The target is the TY-Chap C-terminal domain-containing protein from Gordonia, or a domain of it: MGVSDELERLVTLSRRHIEQVCADETQIPEFIELCREKFDEHLVDYEENLDEDDVEAQHHWQEAVAWRETAAILTTMVSRTAAHRRSA

The starting design is a 94-residue minibinder: SEELIKAVEKARRILEENGGNEEAVLAVFRELQFLFNPDGPGSSISREALEAFARAYEVLIDVIKENFPDSPEMQKILKRAQRDYAAIQELLAQ

In silico complex, binder last:
Amino acid sequence: MGVSDELERLVTLSRRHIEQVCADETQIPEFIELCREKFDEHLVDYEENLDEDDVEAQHHWQEAVAWRETAAILTTMVSRTAAHRRSA
Amino acid sequence: SEELIKAVEKARRILEENGGNEEAVLAVFRELQFLFNPDGPGSSISREALEAFARAYEVLIDVIKENFPDSPEMQKILKRAQRDYAAIQELLAQ
Repeated sequence: MGVSDELERLVTLSRRHIEQVCADETQIPEFIELCREKFDEHLVDYEENLDEDDVEAQHHWQEAVAWRETAAILTTMVSRTAAHRRSA
Repeated sequence: SEELIKAVEKARRILEENGGNEEAVLAVFRELQFLFNPDGPGSSISREALEAFARAYEVLIDVIKENFPDSPEMQKILKRAQRDYAAIQELLAQ
């Protein structure tokens, strides 16, 4: 099982975005910023739906958490890639 | 992590300096939500970082109570912040 398949299971990035990350690891910081933007968008929607529509609020909270987790995985990949380059 | 602690302490200082600005308080709340990831891959949150989160959440809670008691939107945020604070205190007690 490749890294792109594993990421698709755990993160919110599209298959195409995962393939781009695997093909060019220098793009990872840009995808971390995308994750932050999506996190903020869903968190705003969560806030707007609190005490109004609990199902919708929970949906946005779950999406926000998923984007936060995606950002955390990508951050780990950046650290691992940097260590690999140094060990050569 | 020293970088995490610095970011959390910066967030706390922004609240102390800008607590009357609703947009600033919301921005800091979202920043703390993004930074506080106890189940994230790679490592547990150090006690020092948890203490920094606790201090930041204390200020956040105090600011909302004092400056926005009549804002229904901010009172929603307060409830969430109080739950996060309780979770942080529970981790510190371990």

The site is a mostly helical surface of the target, where hydrophobic Phe39 and Leu43 lie among charged Arg36, Glu47 and Arg68. The binder covers this patch with helix 2 and the loop after it, while its helix 4 reaches the target's Leu50 and Trp61. All structures and binding changes described here are computed predictions, with nothing measured in the lab.

## Candidate 1: position 31

Against the starting design, glutamine in place of Glu31 is predicted to tie on binding. On binder helix 2, the glutamate forms a salt bridge with the target's Arg36, and glutamine makes a hydrogen bond to the same residue. A neutral polar partner seems to serve this arginine about as well as a charged one. The starting design remains the running best.

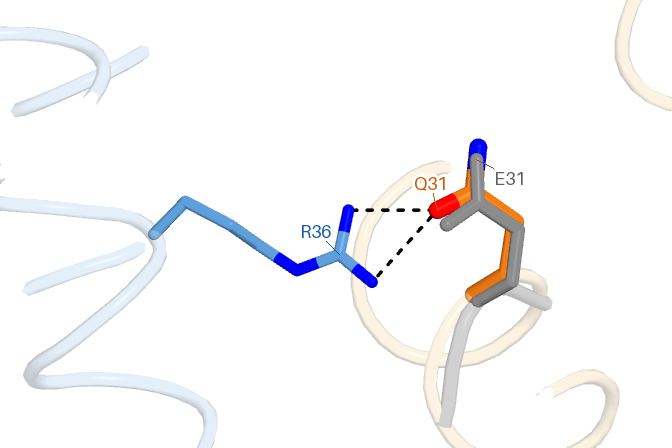
Glutamine in place of Glu31 is shown by target Arg36, with the old side chain gray, the new one orange and the target blue. Only one of the repeated predictions is pictured each time, with dashes for its possible hydrogen bonds; the text follows the consensus of the predictions, so the two can differ.

## Candidate 2: position 34

The model says valine in place of Phe34 greatly weakens the interface. The phenylalanine ring projects from helix 2 against the target's Arg36, Phe39, Arg68 and Ala71. With valine, the binder cannot be placed reliably on the target. A short, branched side chain probably cannot fill the space the ring occupies, and Phe34 stays.

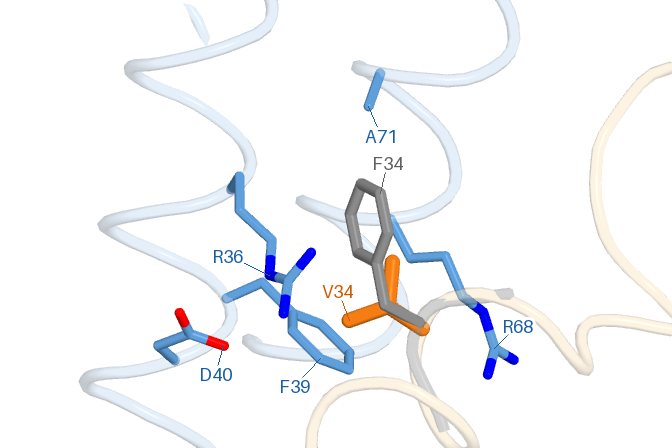
Valine in place of Phe34 is laid onto the earlier pose, among target Arg36, Phe39, Asp40, Arg68 and Ala71.

## Candidate 3: positions 34 and 80

With leucine in place of Phe34 and histidine in place of Arg80, the binder is expected to be a far looser partner. The pair removes both the ring on helix 2 and the long helix 4 side chain that rests on the target's Trp61. No dependable bound arrangement emerges, and the loss cannot be assigned to either replacement alone. Neither is kept.

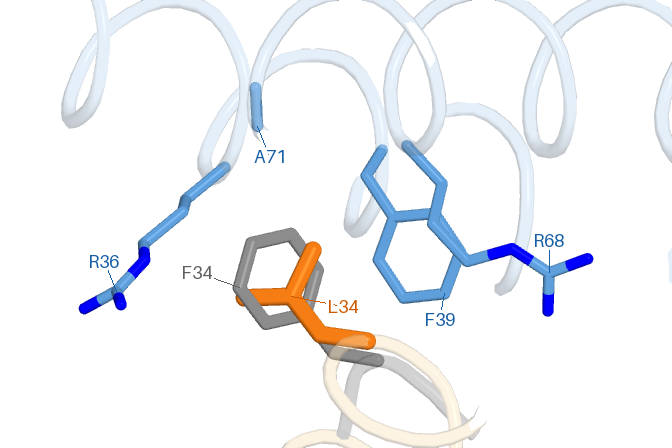
Leucine in place of Phe34 is shown with target Arg36, Phe39, Arg68 and Ala71.

## Candidate 4: positions 29 and 33

When tyrosine in place of Phe29 and methionine in place of Gln33 are introduced, the modelled complex is tighter. Both sit on helix 2. Phe29 only grazes the target's Glu47, whereas tyrosine lies against it and adds a hydrogen bond, something its hydroxyl equips it to do.

Methionine keeps the glutamine's contacts with the target's Phe39 and Leu43, along with the backbone hydrogen bond to Arg68, and its nonpolar chain plausibly suits that hydrophobic patch better. Either replacement could account for the gain, and both pass into the new running best.

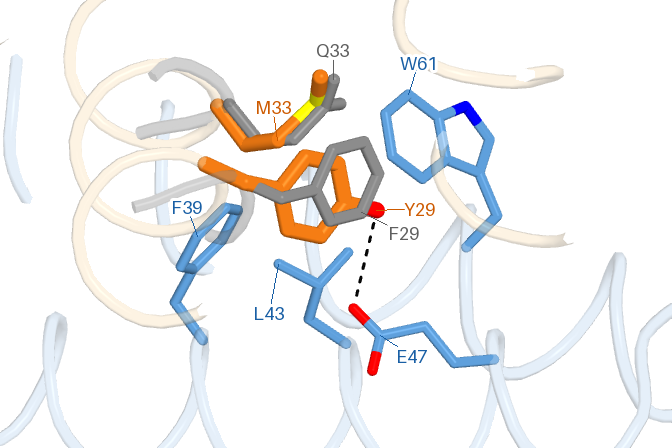
Methionine in place of Gln33 and tyrosine in place of Phe29 are shown with target Phe39, Leu43, Glu47 and Trp61.

## Candidate 5: positions 30 and 41

The complex bearing glutamate in place of Arg30 and serine in place of Pro41 is predicted to be far looser than with the running best. Arg30, on helix 2, lies on the target's Leu43 and forms a salt bridge with Glu47, while Pro41 in the loop rests on the target's Ala72 and Ile73. The variant's placement is too uncertain to give contacts. Glutamate may repel Glu47, and serine may loosen the loop, but these effects cannot be separated. Both replacements are dropped.

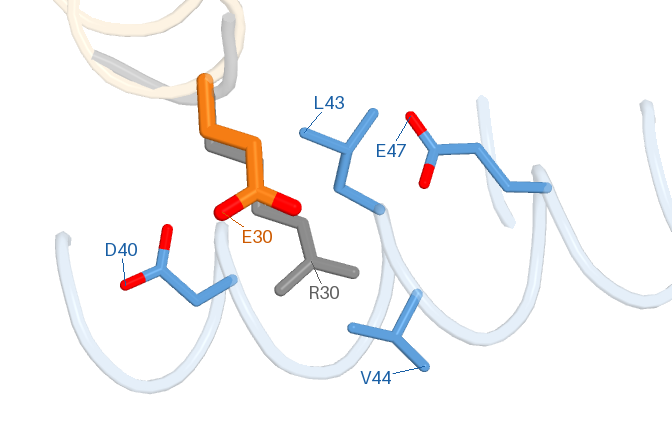
Glutamate in place of Arg30 is shown with target Asp40, Leu43, Val44 and Glu47.

## Candidate 6: position 34

Against the running best, tryptophan in place of Phe34 is predicted to win on binding. In that design, phenylalanine touches the target's Arg36, Phe39 and Ala71. The larger indole keeps these neighbours and also reaches Cys35 and Arg68, which suggests that it fills the space more completely. The gain comes even though binder Tyr29 loses its hydrogen bond to target Glu47. Trp34 is carried forward.

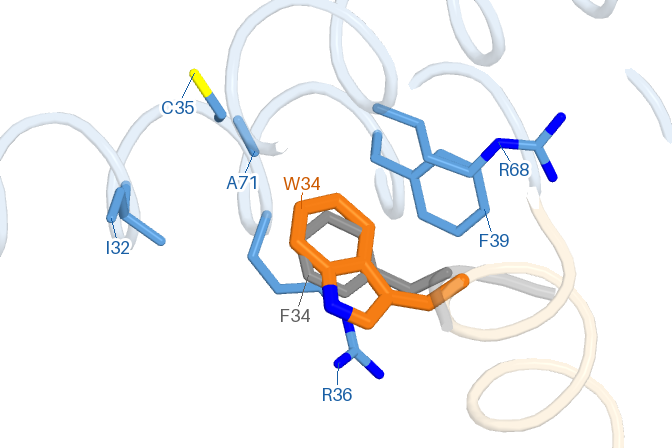
Tryptophan in place of Phe34 is shown with target Ile32, Cys35, Arg36, Phe39, Arg68 and Ala71.

## Candidate 7: position 37

The model says glycine in place of Asn37 sharply weakens the interface. The loop asparagine leans on the target's Arg68, which glycine hardly reaches. Binder Met33 and Phe36 lose their backbone hydrogen bonds to that arginine, and binder Lys79 loses a salt bridge with target Asp51. A new backbone bond from Trp34 to Arg68, and contacts from binder Pro38 to target Val65 and Arg68, do not make up for this. Asparagine probably helps shape the loop, and it stays.

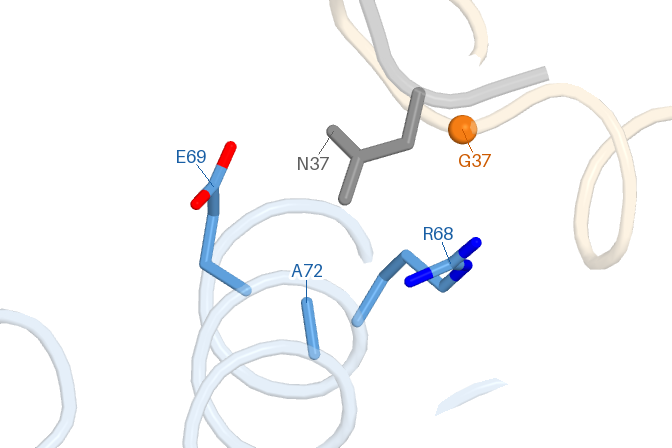
Glycine in place of Asn37 is shown with target Arg68, Glu69 and Ala72.

## Candidate 8: positions 14 and 37

If threonine in place of Ile14 and glycine in place of Asn37 are engineered into the binder, the target is expected to find it a looser partner. Position 14, on helix 1, makes no lasting target contact with either side chain. Glycine again nearly lets go of target Arg68, which trades its backbone bonds with Met33 and Phe36 for one with Trp34. The contacts do not explain why the loss is smaller than with glycine alone. Neither replacement is kept.

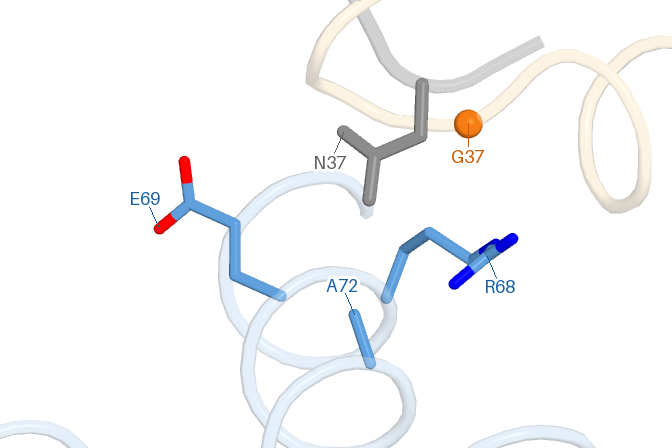
Glycine in place of Asn37 is shown in this candidate beside target Arg68, Glu69 and Ala72.

## Candidate 9: position 34

When methionine in place of Trp34 is introduced, the computed complex is much weaker. Methionine still meets the target's Arg36, Phe39 and Arg68, but gives up Cys35 and Ala71. As with valine, being hydrophobic seems insufficient without the breadth of an aromatic ring. Trp34 remains.

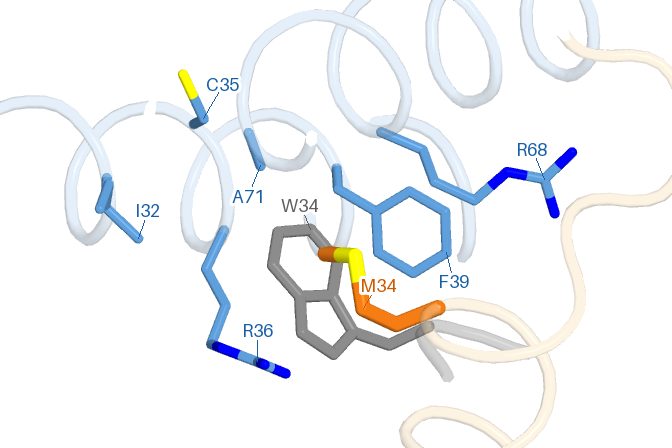
Methionine in place of Trp34 is shown with target Ile32, Cys35, Arg36, Phe39, Arg68 and Ala71.

## Candidate 10: position 80

The complex bearing tryptophan in place of Arg80 is predicted to be far looser than with the running best. From helix 4, arginine lies against the target's Tyr46 and Trp61. Tryptophan touches Tyr46 and Leu50 and hydrogen bonds to the tyrosine, but leaves Trp61. A positive side chain can interact favorably with an aromatic face, so that lost contact may outweigh the new ones. Arg80 is retained.

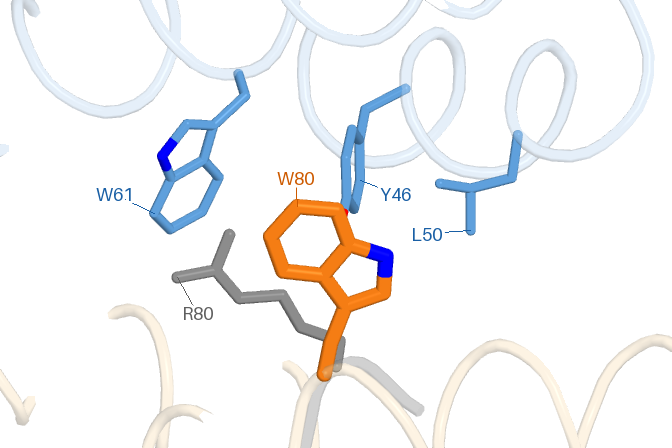
Tryptophan in place of Arg80 is shown with target Tyr46, Leu50 and Trp61.

## Candidate 11: position 30

Against the running best, lysine in place of Arg30 is predicted to lose heavily on binding. Lysine preserves the charge and the contact with target Leu43, but not the salt bridge with Glu47. That glutamate instead gains hydrogen bonds from binder Tyr29 and, at its backbone, from Lys76. The pairing seems to depend on arginine's longer reach and forked tip, so Arg30 stays.

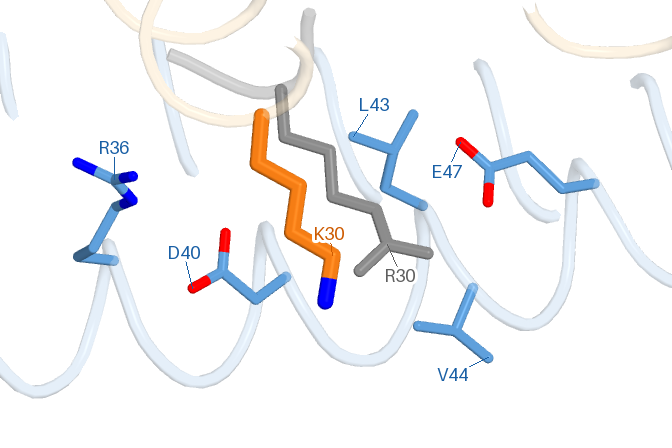
Lysine in place of Arg30 is shown with target Arg36, Asp40, Leu43, Val44 and Glu47.

## Candidate 12: position 73

The model says lysine in place of Glu73 strengthens the interface. This helix 4 glutamate has no consistent partner on the target, whereas lysine settles against Glu47 and Leu50. Binder Leu26, Arg30 and Ile77 also gain contacts with target Glu47, Val44 and Leu50 respectively, although Lys79 loses its salt bridge with target Asp51 and Arg80 its packing against target Tyr46. Removing a negative charge near an acidic surface may let the helices sit closer. Lys73 joins the running best.

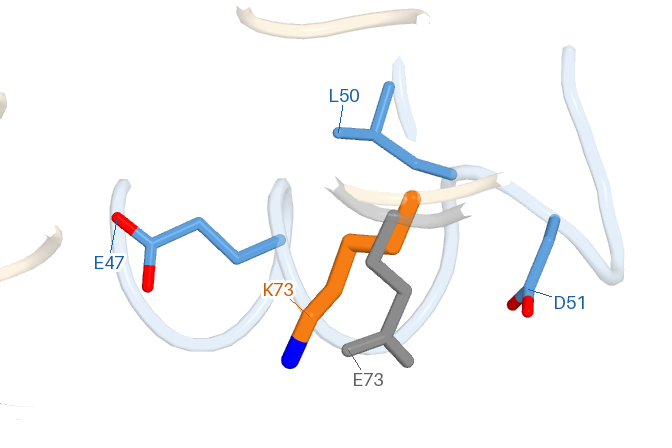
Lysine in place of Glu73 is shown with target Glu47, Leu50 and Asp51, the old binder laid onto the new pose.

## Candidate 13: position 73

With arginine in place of Lys73, the target is expected to find the binder an essentially unchanged partner. Arginine keeps the contact with target Leu50 and gives up the one with Glu47. Either long, positive side chain appears to serve here, and the running best keeps lysine.

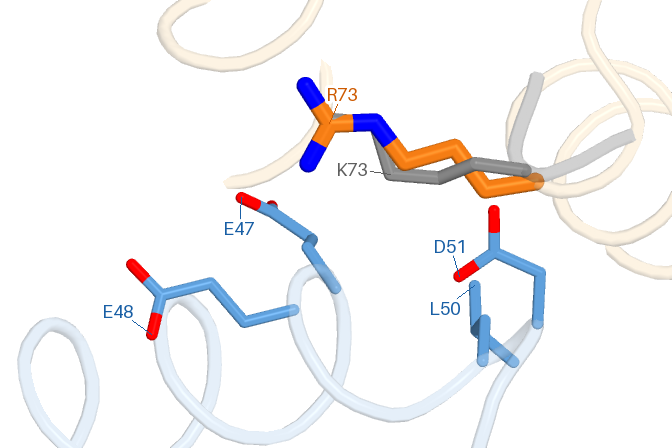
Arginine in place of Lys73 is shown with target Glu47, Glu48, Leu50 and Asp51.

## Candidate 14: position 77

When arginine in place of Ile77 is introduced, the modelled complex is weaker. The helix 4 isoleucine rests on target Leu50, while arginine forms a salt bridge with Glu47, and binder Lys76 gains another with target Asp51. However, binder Leu26, Arg30 and Met33 lose their respective contacts with target Glu47, Val44 and Trp61. The added charge pairs apparently do not repay the lost packing. Ile77 stays.

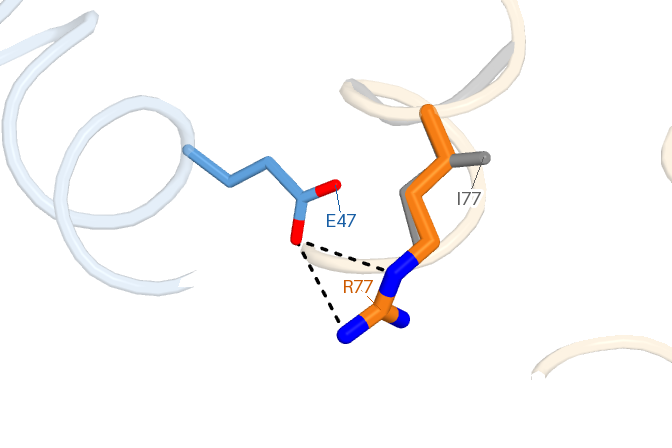
Arginine in place of Ile77 is shown with target Glu47, the old binder laid onto the new pose.

## Candidate 15: positions 73 and 80

The complex bearing leucine in place of Lys73 and tyrosine in place of Arg80 is predicted to be far looser than with the running best. Leucine still touches target Glu47 but loses Leu50 and carries no charge. Tyrosine lies on Leu50, giving up the arginine's hydrogen bond to target Tyr46 and its contact with Trp61. Binder Arg30 and Ile77 also part from target Val44 and Leu50. Either replacement may be responsible, and neither is kept.

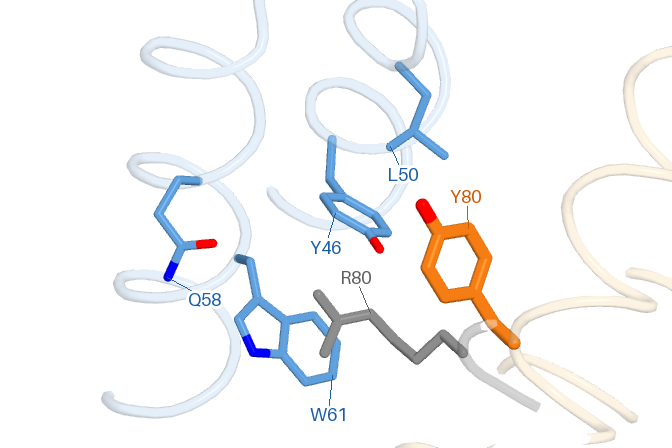
Tyrosine in place of Arg80 is shown with target Tyr46, Leu50, Gln58 and Trp61.

## Candidate 16: position 37

Against the running best, leucine in place of Asn37 is predicted to lose on binding. Leucine maintains contact with target Arg68, yet the backbone bonds from Met33 and Phe36 again give way to one from Trp34, and binder Pro41 leaves target Ile73. Since glycine causes the same exchange of bonds, asparagine probably supports a loop shape that bulk alone cannot. Asn37 is retained.

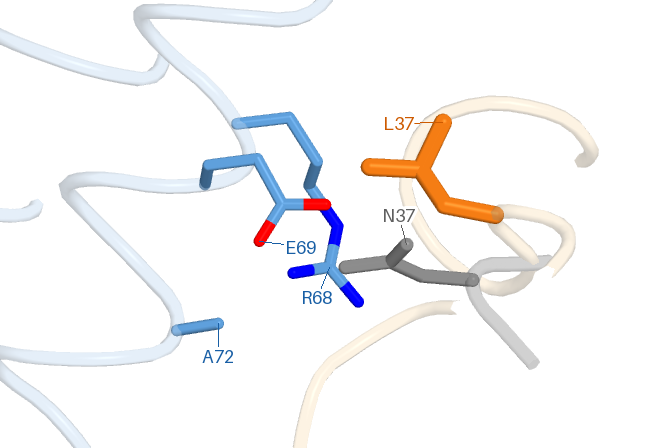
Leucine in place of Asn37 is shown with target Arg68, Glu69 and Ala72.

## What this target wants

The overall best is candidate 12, which carries Tyr29, Met33, Trp34 and Lys73 and is predicted to bind far better than the start, with a confidently modelled interface: SEELIKAVEKARRILEENGGNEEAVLAVYRELMWLFNPDGPGSSISREALEAFARAYEVLIDVIKENFPDSPKMQKILKRAQRDYAAIQELLAQ

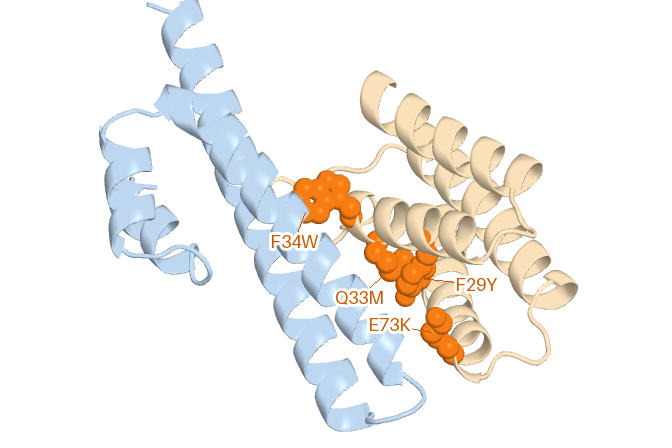
The whole final complex is shown with the target pale blue, the binder pale orange and the side chains that differ from the start as orange spheres.

On helix 2, the predictions favor a large aromatic at position 34, ideally tryptophan, against the target's Phe39 and its neighbours, and arginine at 30 to pair with target Glu47. Tyrosine at 29 and methionine at 33 are favored as a pair, while position 31 accepts glutamate or glutamine. In the loop, asparagine at 37 goes with two backbone hydrogen bonds to target Arg68. On helix 4, they favor lysine or arginine at 73, isoleucine at 77 against target Leu50, and arginine at 80 against target Trp61.

The predictions argue against smaller, nonaromatic side chains at 34, lysine at 30, glycine or leucine at 37, arginine at 77 and tryptophan at 80. Glutamate at 30 and the other rings at 80 also fare poorly, though each appears only alongside another replacement.